# An antibody Fv against ribosomal protein uS10

The target was small ribosomal subunit protein uS10 from Rhodopirellula baltica.

Target sequence: MSTGPSEVIRIRMEAYDHAVLDQSARDIVDTVKATASIVHGPIPLPTRIERYTVLSSPFVNKKARQQYEIRTHKRLVDIVQASAKTIEALNKLSLPAGVDIKIKASAR

Starting Fv, numbered sequentially along each chain: VH: QVQLVQSGAEVKKPGASVKVSCKAFGYIFTNYYIHWVRQAPGQGLEWVGWIAINNGKTNYAQKFQGRVTMTRDTSISTAYMELSRLRSDDTAVYYCARSGQIFFPLDIWGQGTMVTVSS VL: DIQMTQSPSSVSASVGDRVTIACRASESIVLELNWYQQRPGKAPQLLIYAAYLLQSGVPSRFSGSGSGTDFTLTINSLQPEDFATYYCQQGLPSPVTFGGGTKLEIK

Predicted starting complex, target first:
Amino acid sequence: MSTGPSEVIRIRMEAYDHAVLDQSARDIVDTVKATASIVHGPIPLPTRIERYTVLSSPFVNKKARQQYEIRTHKRLVDIVQASAKTIEALNKLSLPAGVDIKIKASAR
Amino acid sequence: QVQLVQSGAEVKKPGASVKVSCKAFGYIFTNYYIHWVRQAPGQGLEWVGWIAINNGKTNYAQKFQGRVTMTRDTSISTAYMELSRLRSDDTAVYYCARSGQIFFPLDIWGQGTMVTVSS
Amino acid sequence: DIQMTQSPSSVSASVGDRVTIACRASESIVLELNWYQQRPGKAPQLLIYAAYLLQSGVPSRFSGSGSGTDFTLTINSLQPEDFATYYCQQGLPSPVTFGGGTKLEIK
């Protein structure tokens, strides 16, 4: 019992900590392989970088400026023709607190 | 012995707030999400939102944005839903239910909490 | 949001009948369709998840089928305790949505 030949479950994953993200992506891929479904990825997607400038002094001068950045790392995992066993196994997987997931089915 | 036990029925006036609790037993609370689902008398099921127990992140149905707050206290394995600015059409049974973190079958449900909003 | 359309809204049947309830999603949800039974005055109970898998303790006369957008719950040889309301629900990690329900009544 599996999806049709062109159906793909696309898992988009994001985290601030790339090591946590990569381990989570590896856990998903291993689970899919262990249940004999076809998986593509993890595919790294462009990192989102948000930059902020904060004044470190009440007096404005160019040497008192500090810059901070927040990096959001992204990975993509595609599951082709996922079986019910694969979905069941994925549903039992526990992910770390810092990993955000969005999932979409597509006909490809 | 996996179960969710909810707080008792509430009667409220329009404009007030209500906070419903949902205590988890028999499983590792932080490995799951808690969803809140309501059912007005004679009506179907309406999803209110979820809370990810391990980090407290929430997702609310657009209809409830700005009026609902979901929280949890992992030290007592309890999730909460607070709904503010109550109206008479908020009268419903409110259920908590758990799911996994990736897909959302709701395998364990609380017994429900009747919230009645009347003048 | 993914809308779930459930049909029929009610069905009358006799003990021993085969009953089929349909659920359609507004976009593909692959196998992430769940079925619930709700008896009057009780909380819903999960019957079927991932379109096909029976929850522990659910009798084998219940079965699910479908994938993508069109799904079916079938009750083979209807029993007296099966008279209840049934809901489908899409289980993707997105805003959760339920079908409108199907009330199964004794003919």

All structures and effects on binding described here were computed predictions, and none was measured.

## The CDR-H2 and CDR-L1 edges

The first variant was VH N54L + VL L31F. In CDR-H2, Asn54 had hydrogen-bonded to the backbone of target Leu95 and rested on Ala97; in CDR-L1, Leu31 had touched target Thr3. Placed in the starting parent, the pair left predicted binding where it was. VH Leu54 kept only the Ala97 contact, while VL Phe31 added target Ile9, Ala82 and Ile87. Hydrogen bonds lost here and elsewhere may have offset the extra packing.

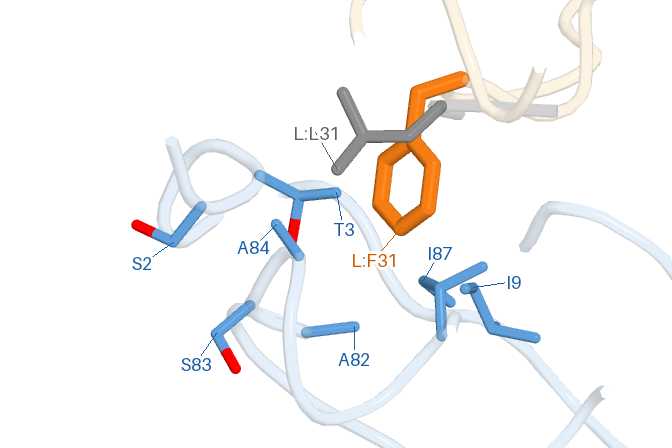
VL L31F, with the old side chain gray, the new one orange, and target residues including Thr3, Ile9, Ala82 and Ile87 blue. Throughout, dashed lines are the polar contacts of just the one model drawn; the description keeps to bonds found in a majority of the models.

VL E27D shortened a CDR-L1 glutamate that had no steady partner. Following the swap, the modelled complex showed essentially unchanged binding, and the parent stayed. Asp27 only grazed target Lys104, probably too loosely for the opposite charges to matter.

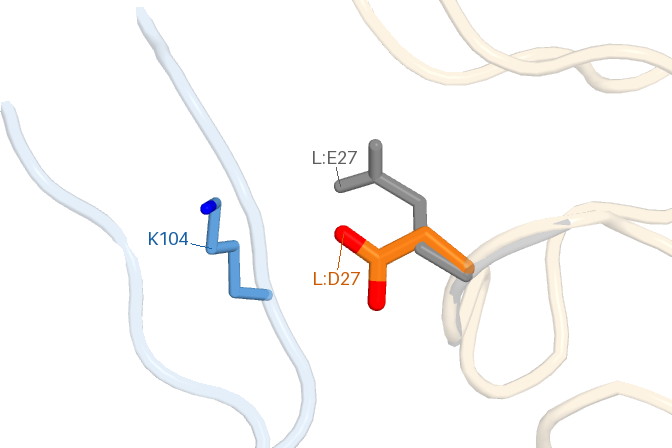
VL E27D near target Lys104, with the old binder laid onto the new pose.

## CDR-H3 and neighbouring CDR-H2

VH F104L replaced a CDR-H3 phenylalanine with no lasting target contact. The prediction registered no real change from the parent, which was retained. Leu54's loop was not involved directly, and Leu104 found no partner either, suggesting that this side chain contributed little to the interface.

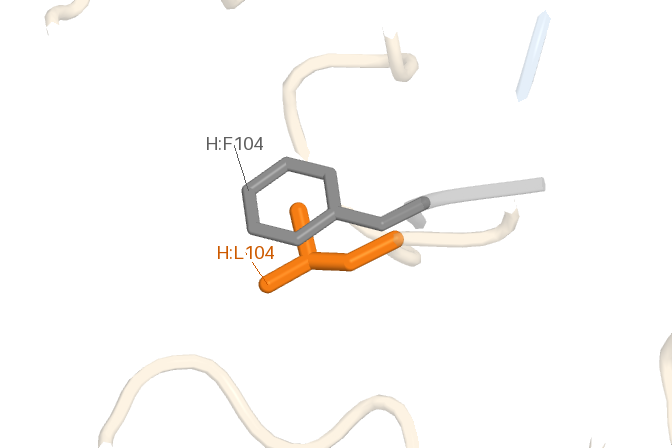
VH F104L, with no target residue close enough to be drawn.

VH N54L + I102V removed the Asn54 amide that bonded to target Leu95 and trimmed CDR-H3 Ile102, which had nestled among target Leu90, Leu93 and Leu95. In this variant, the predicted association was far weaker than in the parent, and the pair was dropped. No reliable pose emerged, so there were no contacts to interpret. Since N54L had been tolerated earlier, poorer filling of the leucine patch by valine seemed the likelier cause, though I102V was never tried alone.

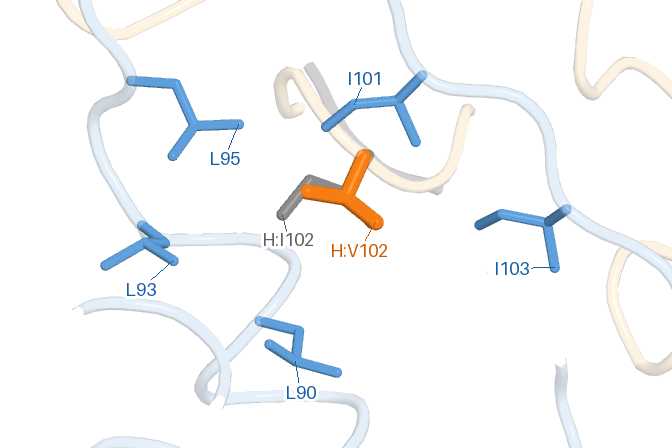
VH I102V with target Leu90, Leu93, Leu95, Ile101 and Ile103.

VH A52R + P105I changed CDR-H2 Ala52, which had no steady contact, and CDR-H3 Pro105, which had only brushed target Asn91. Assessed against the target, the variant showed a large gain in predicted affinity and became the parent. Arg52 hydrogen-bonded to the backbone of target Leu95, Pro96 and Val99 and formed a salt bridge with Asp100. VH Ile105 settled against target Asn91, and VH Ile102 gained target Ile101 and Ile103. A long, cationic hydrogen-bond donor plausibly suited the loop carbonyls and their acidic neighbour, but the two swaps' contributions could not be separated.

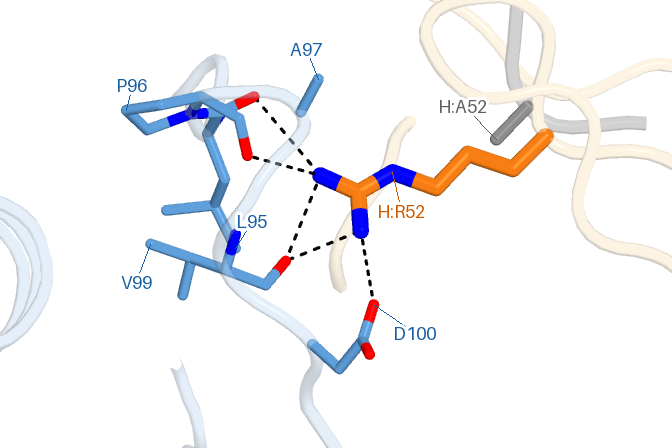
VH A52R with target Leu95, Pro96, Ala97, Val99 and Asp100.

## The target helix and adjacent strands

VL A50W enlarged a CDR-L2 alanine that had lain against Ala84 and Ile87 of the target helix. In the model it seemed binding-neutral, and it was not kept. Trp50 held target Ile87 and exchanged Ala84 for Ile9, while VH Phe103 lost target Ile103, so the bulk apparently just redistributed the packing.

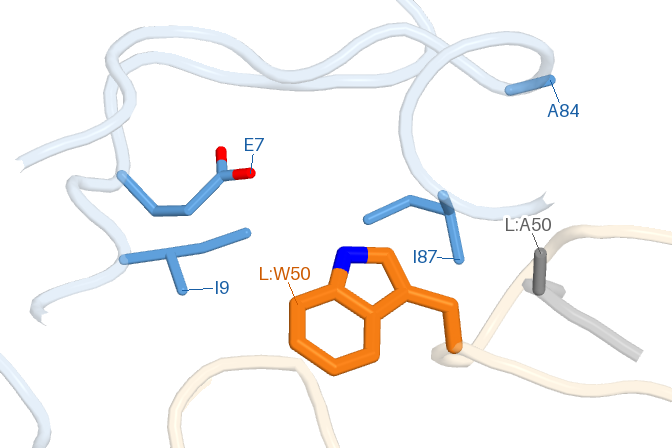
VL A50W with target Glu7, Ile9, Ala84 and Ile87.

VL S28P removed a CDR-L1 serine that had hydrogen-bonded to target Glu7. Introduced into the parent, it hardly moved predicted binding and was set aside. Pro28 lost that bond and merely skimmed target Ala105, suggesting that the bond was dispensable.

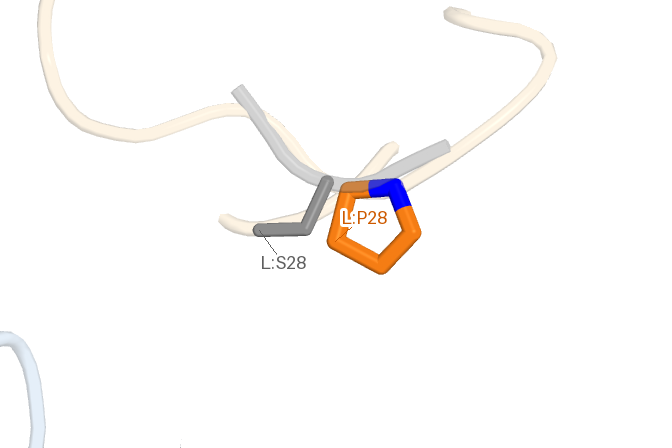
VL S28P, with the old binder laid onto the new pose and no target residue near enough to draw.

Next came VH F103V + VL L53Y. CDR-H3 Phe103 had covered target Ile87, Leu90 and Ile103, and CDR-L2 Leu53 had touched target Ala84 and Glu88. After both swaps, computed binding was about the same, and the parent stood. VH Val103 met target Ile87 and Asn91, while VL Tyr53 lay on target Ala84 and Lys85, bonding to the latter's backbone. Either both swaps were tolerated or one compensated for the other.

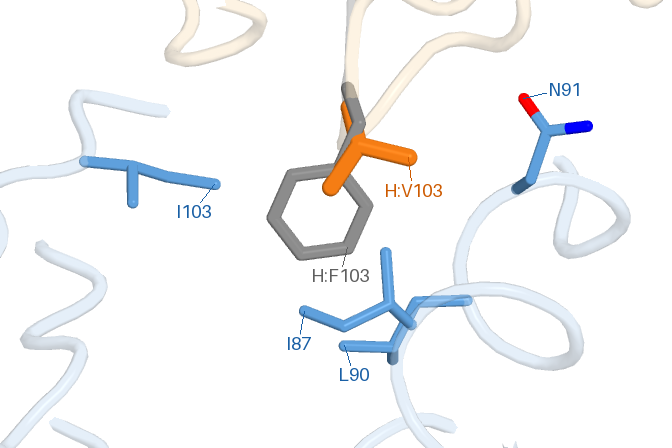
VH F103V with target Ile87, Leu90, Asn91 and Ile103.

## Around target Asp100

VH R52F + K57E replaced both CDR-H2 residues that had formed salt bridges with target Asp100, including the arginine that held the preceding loop's backbone. The prediction was a large regression from the parent, and neither swap was kept. Phe52 made no steady contact, Glu57 put a negative charge beside target Asp100, and VH Asn54 and Asn55 lost their bonds to the target backbone. Lost hydrogen bonds and charge repulsion probably both contributed.

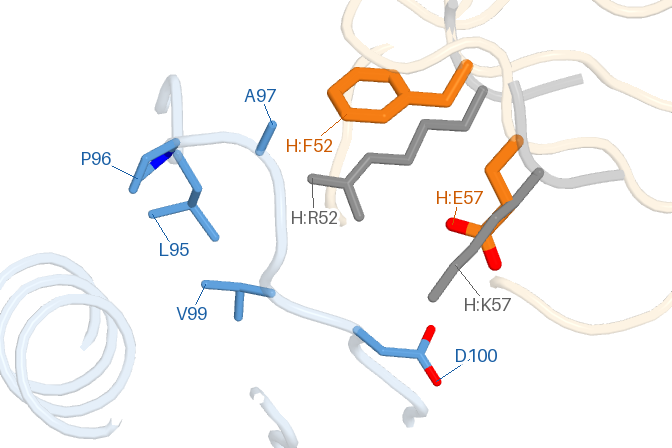
VH R52F + K57E with target Leu95, Pro96, Ala97, Val99 and Asp100.

## The VL loops and the CDR-H2 rim

VL E32F replaced a CDR-L1 glutamate that had scarcely reached target Ile87. This variant was predicted to bind about as strongly as the parent and was not adopted. Phe32 lay against target Ile9 and Ile87, but VL framework Tyr49 lost its hydrogen bond and packing with target Glu88, perhaps cancelling the benefit.

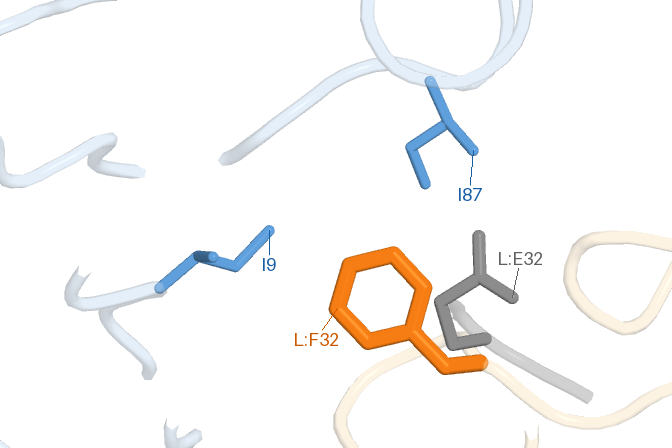
VL E32F with target Ile9 and Ile87.

VL E32L put leucine in place of that same glutamate beside target Ile87. Against the target, the variant gained predicted affinity and became the parent. Leu32 pressed on Ile87 without costing VL Tyr49 its contacts. Phenylalanine had also removed the charge, so the advantage probably came from a nonpolar side chain small enough to leave its neighbours undisturbed.

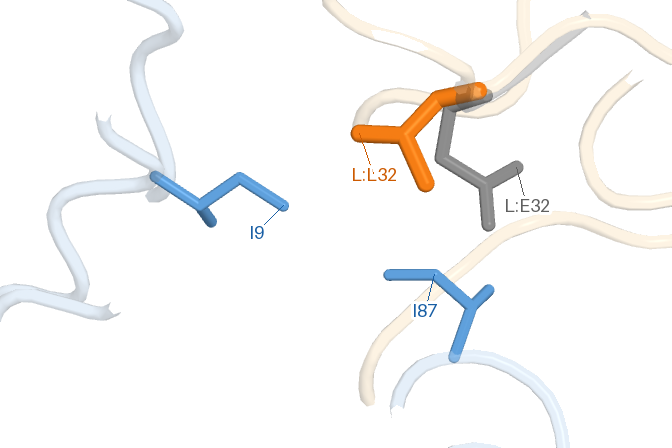
VL E32L with target Ile9 and Ile87.

VL P93Q changed a CDR-L3 proline that had rested on target Ile103. The swap seemed to help modelled binding and was carried forward. Gln93 itself only grazed target Ile103 and Lys104, while VL Leu92 gained packing on Lys104. Removing proline may have let the loop settle against the strand, but the contacts did not clearly explain the gain.

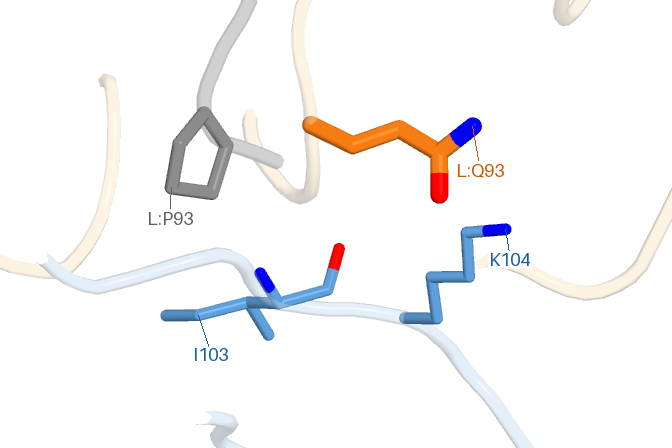
VL P93Q with target Ile103 and Lys104.

VL L31M altered the CDR-L1 leucine that by then touched target Ala82, Ser83, Ala84 and Ile87. Placed in the parent, it left predicted binding about level and was not retained. Met31 kept all those partners except Ala84, consistent with one hydrophobic side chain standing in for another.

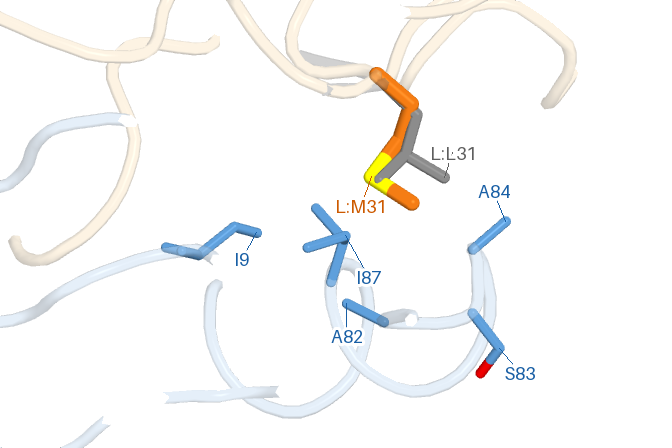
VL L31M with target Ile9, Ala82, Ser83, Ala84 and Ile87.

VH N55I replaced a CDR-H2 asparagine that had touched target Ala97 and bonded to its backbone. Following the swap, predicted binding was essentially unchanged, and the parent remained. Ile55 kept the packing without the bond. Other polar contacts also disappeared, including the salt bridge from VH Arg52 to target Asp100, so the contacts did not account for the tie.

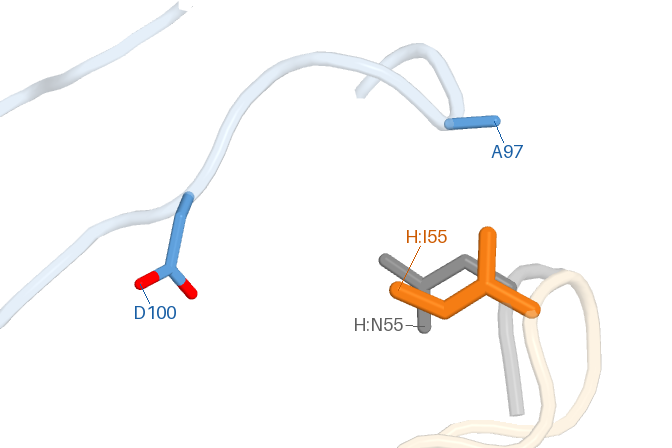
VH N55I with target Ala97 and Asp100.

## The whole interface

The best design carried VH A52R + P105I and VL E32L + P93Q. It had a confidently modelled interface and was predicted to bind far better than the start.

Final sequence: VH: QVQLVQSGAEVKKPGASVKVSCKAFGYIFTNYYIHWVRQAPGQGLEWVGWIRINNGKTNYAQKFQGRVTMTRDTSISTAYMELSRLRSDDTAVYYCARSGQIFFILDIWGQGTMVTVSS VL: DIQMTQSPSSVSASVGDRVTIACRASESIVLLLNWYQQRPGKAPQLLIYAAYLLQSGVPSRFSGSGSGTDFTLTINSLQPEDFATYYCQQGLQSPVTFGGGTKLEIK

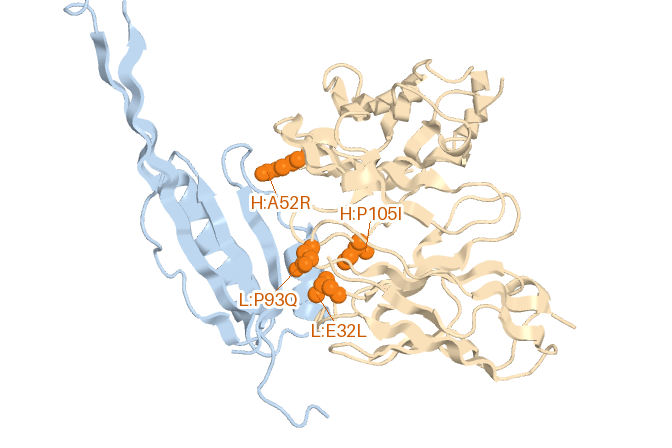
The final complex, with the target pale blue, the binder pale orange and side chains that differ from the start as orange spheres.

The predictions favored hydrogen-bond donors and positive charge facing target Leu95 through Asp100, supplied chiefly by VH Arg52 and Lys57. Across the target helix and neighbouring strands they favored nonpolar packing: VH Ile102 at target Leu90 and Leu93, VH Phe103 at target Ile87 and Ile103, VH Ile105 at target Asn91, and a moderately sized VL Leu32 at target Ile87. Glutamine was preferred to proline at VL 93, for uncertain reasons.

Extra aromatic bulk on VL brought no predicted benefit. The combinations to avoid were those that stripped the positive charges facing target Asp100 while adding an acid, or shortened VH Ile102 while removing the VH Asn54 amide.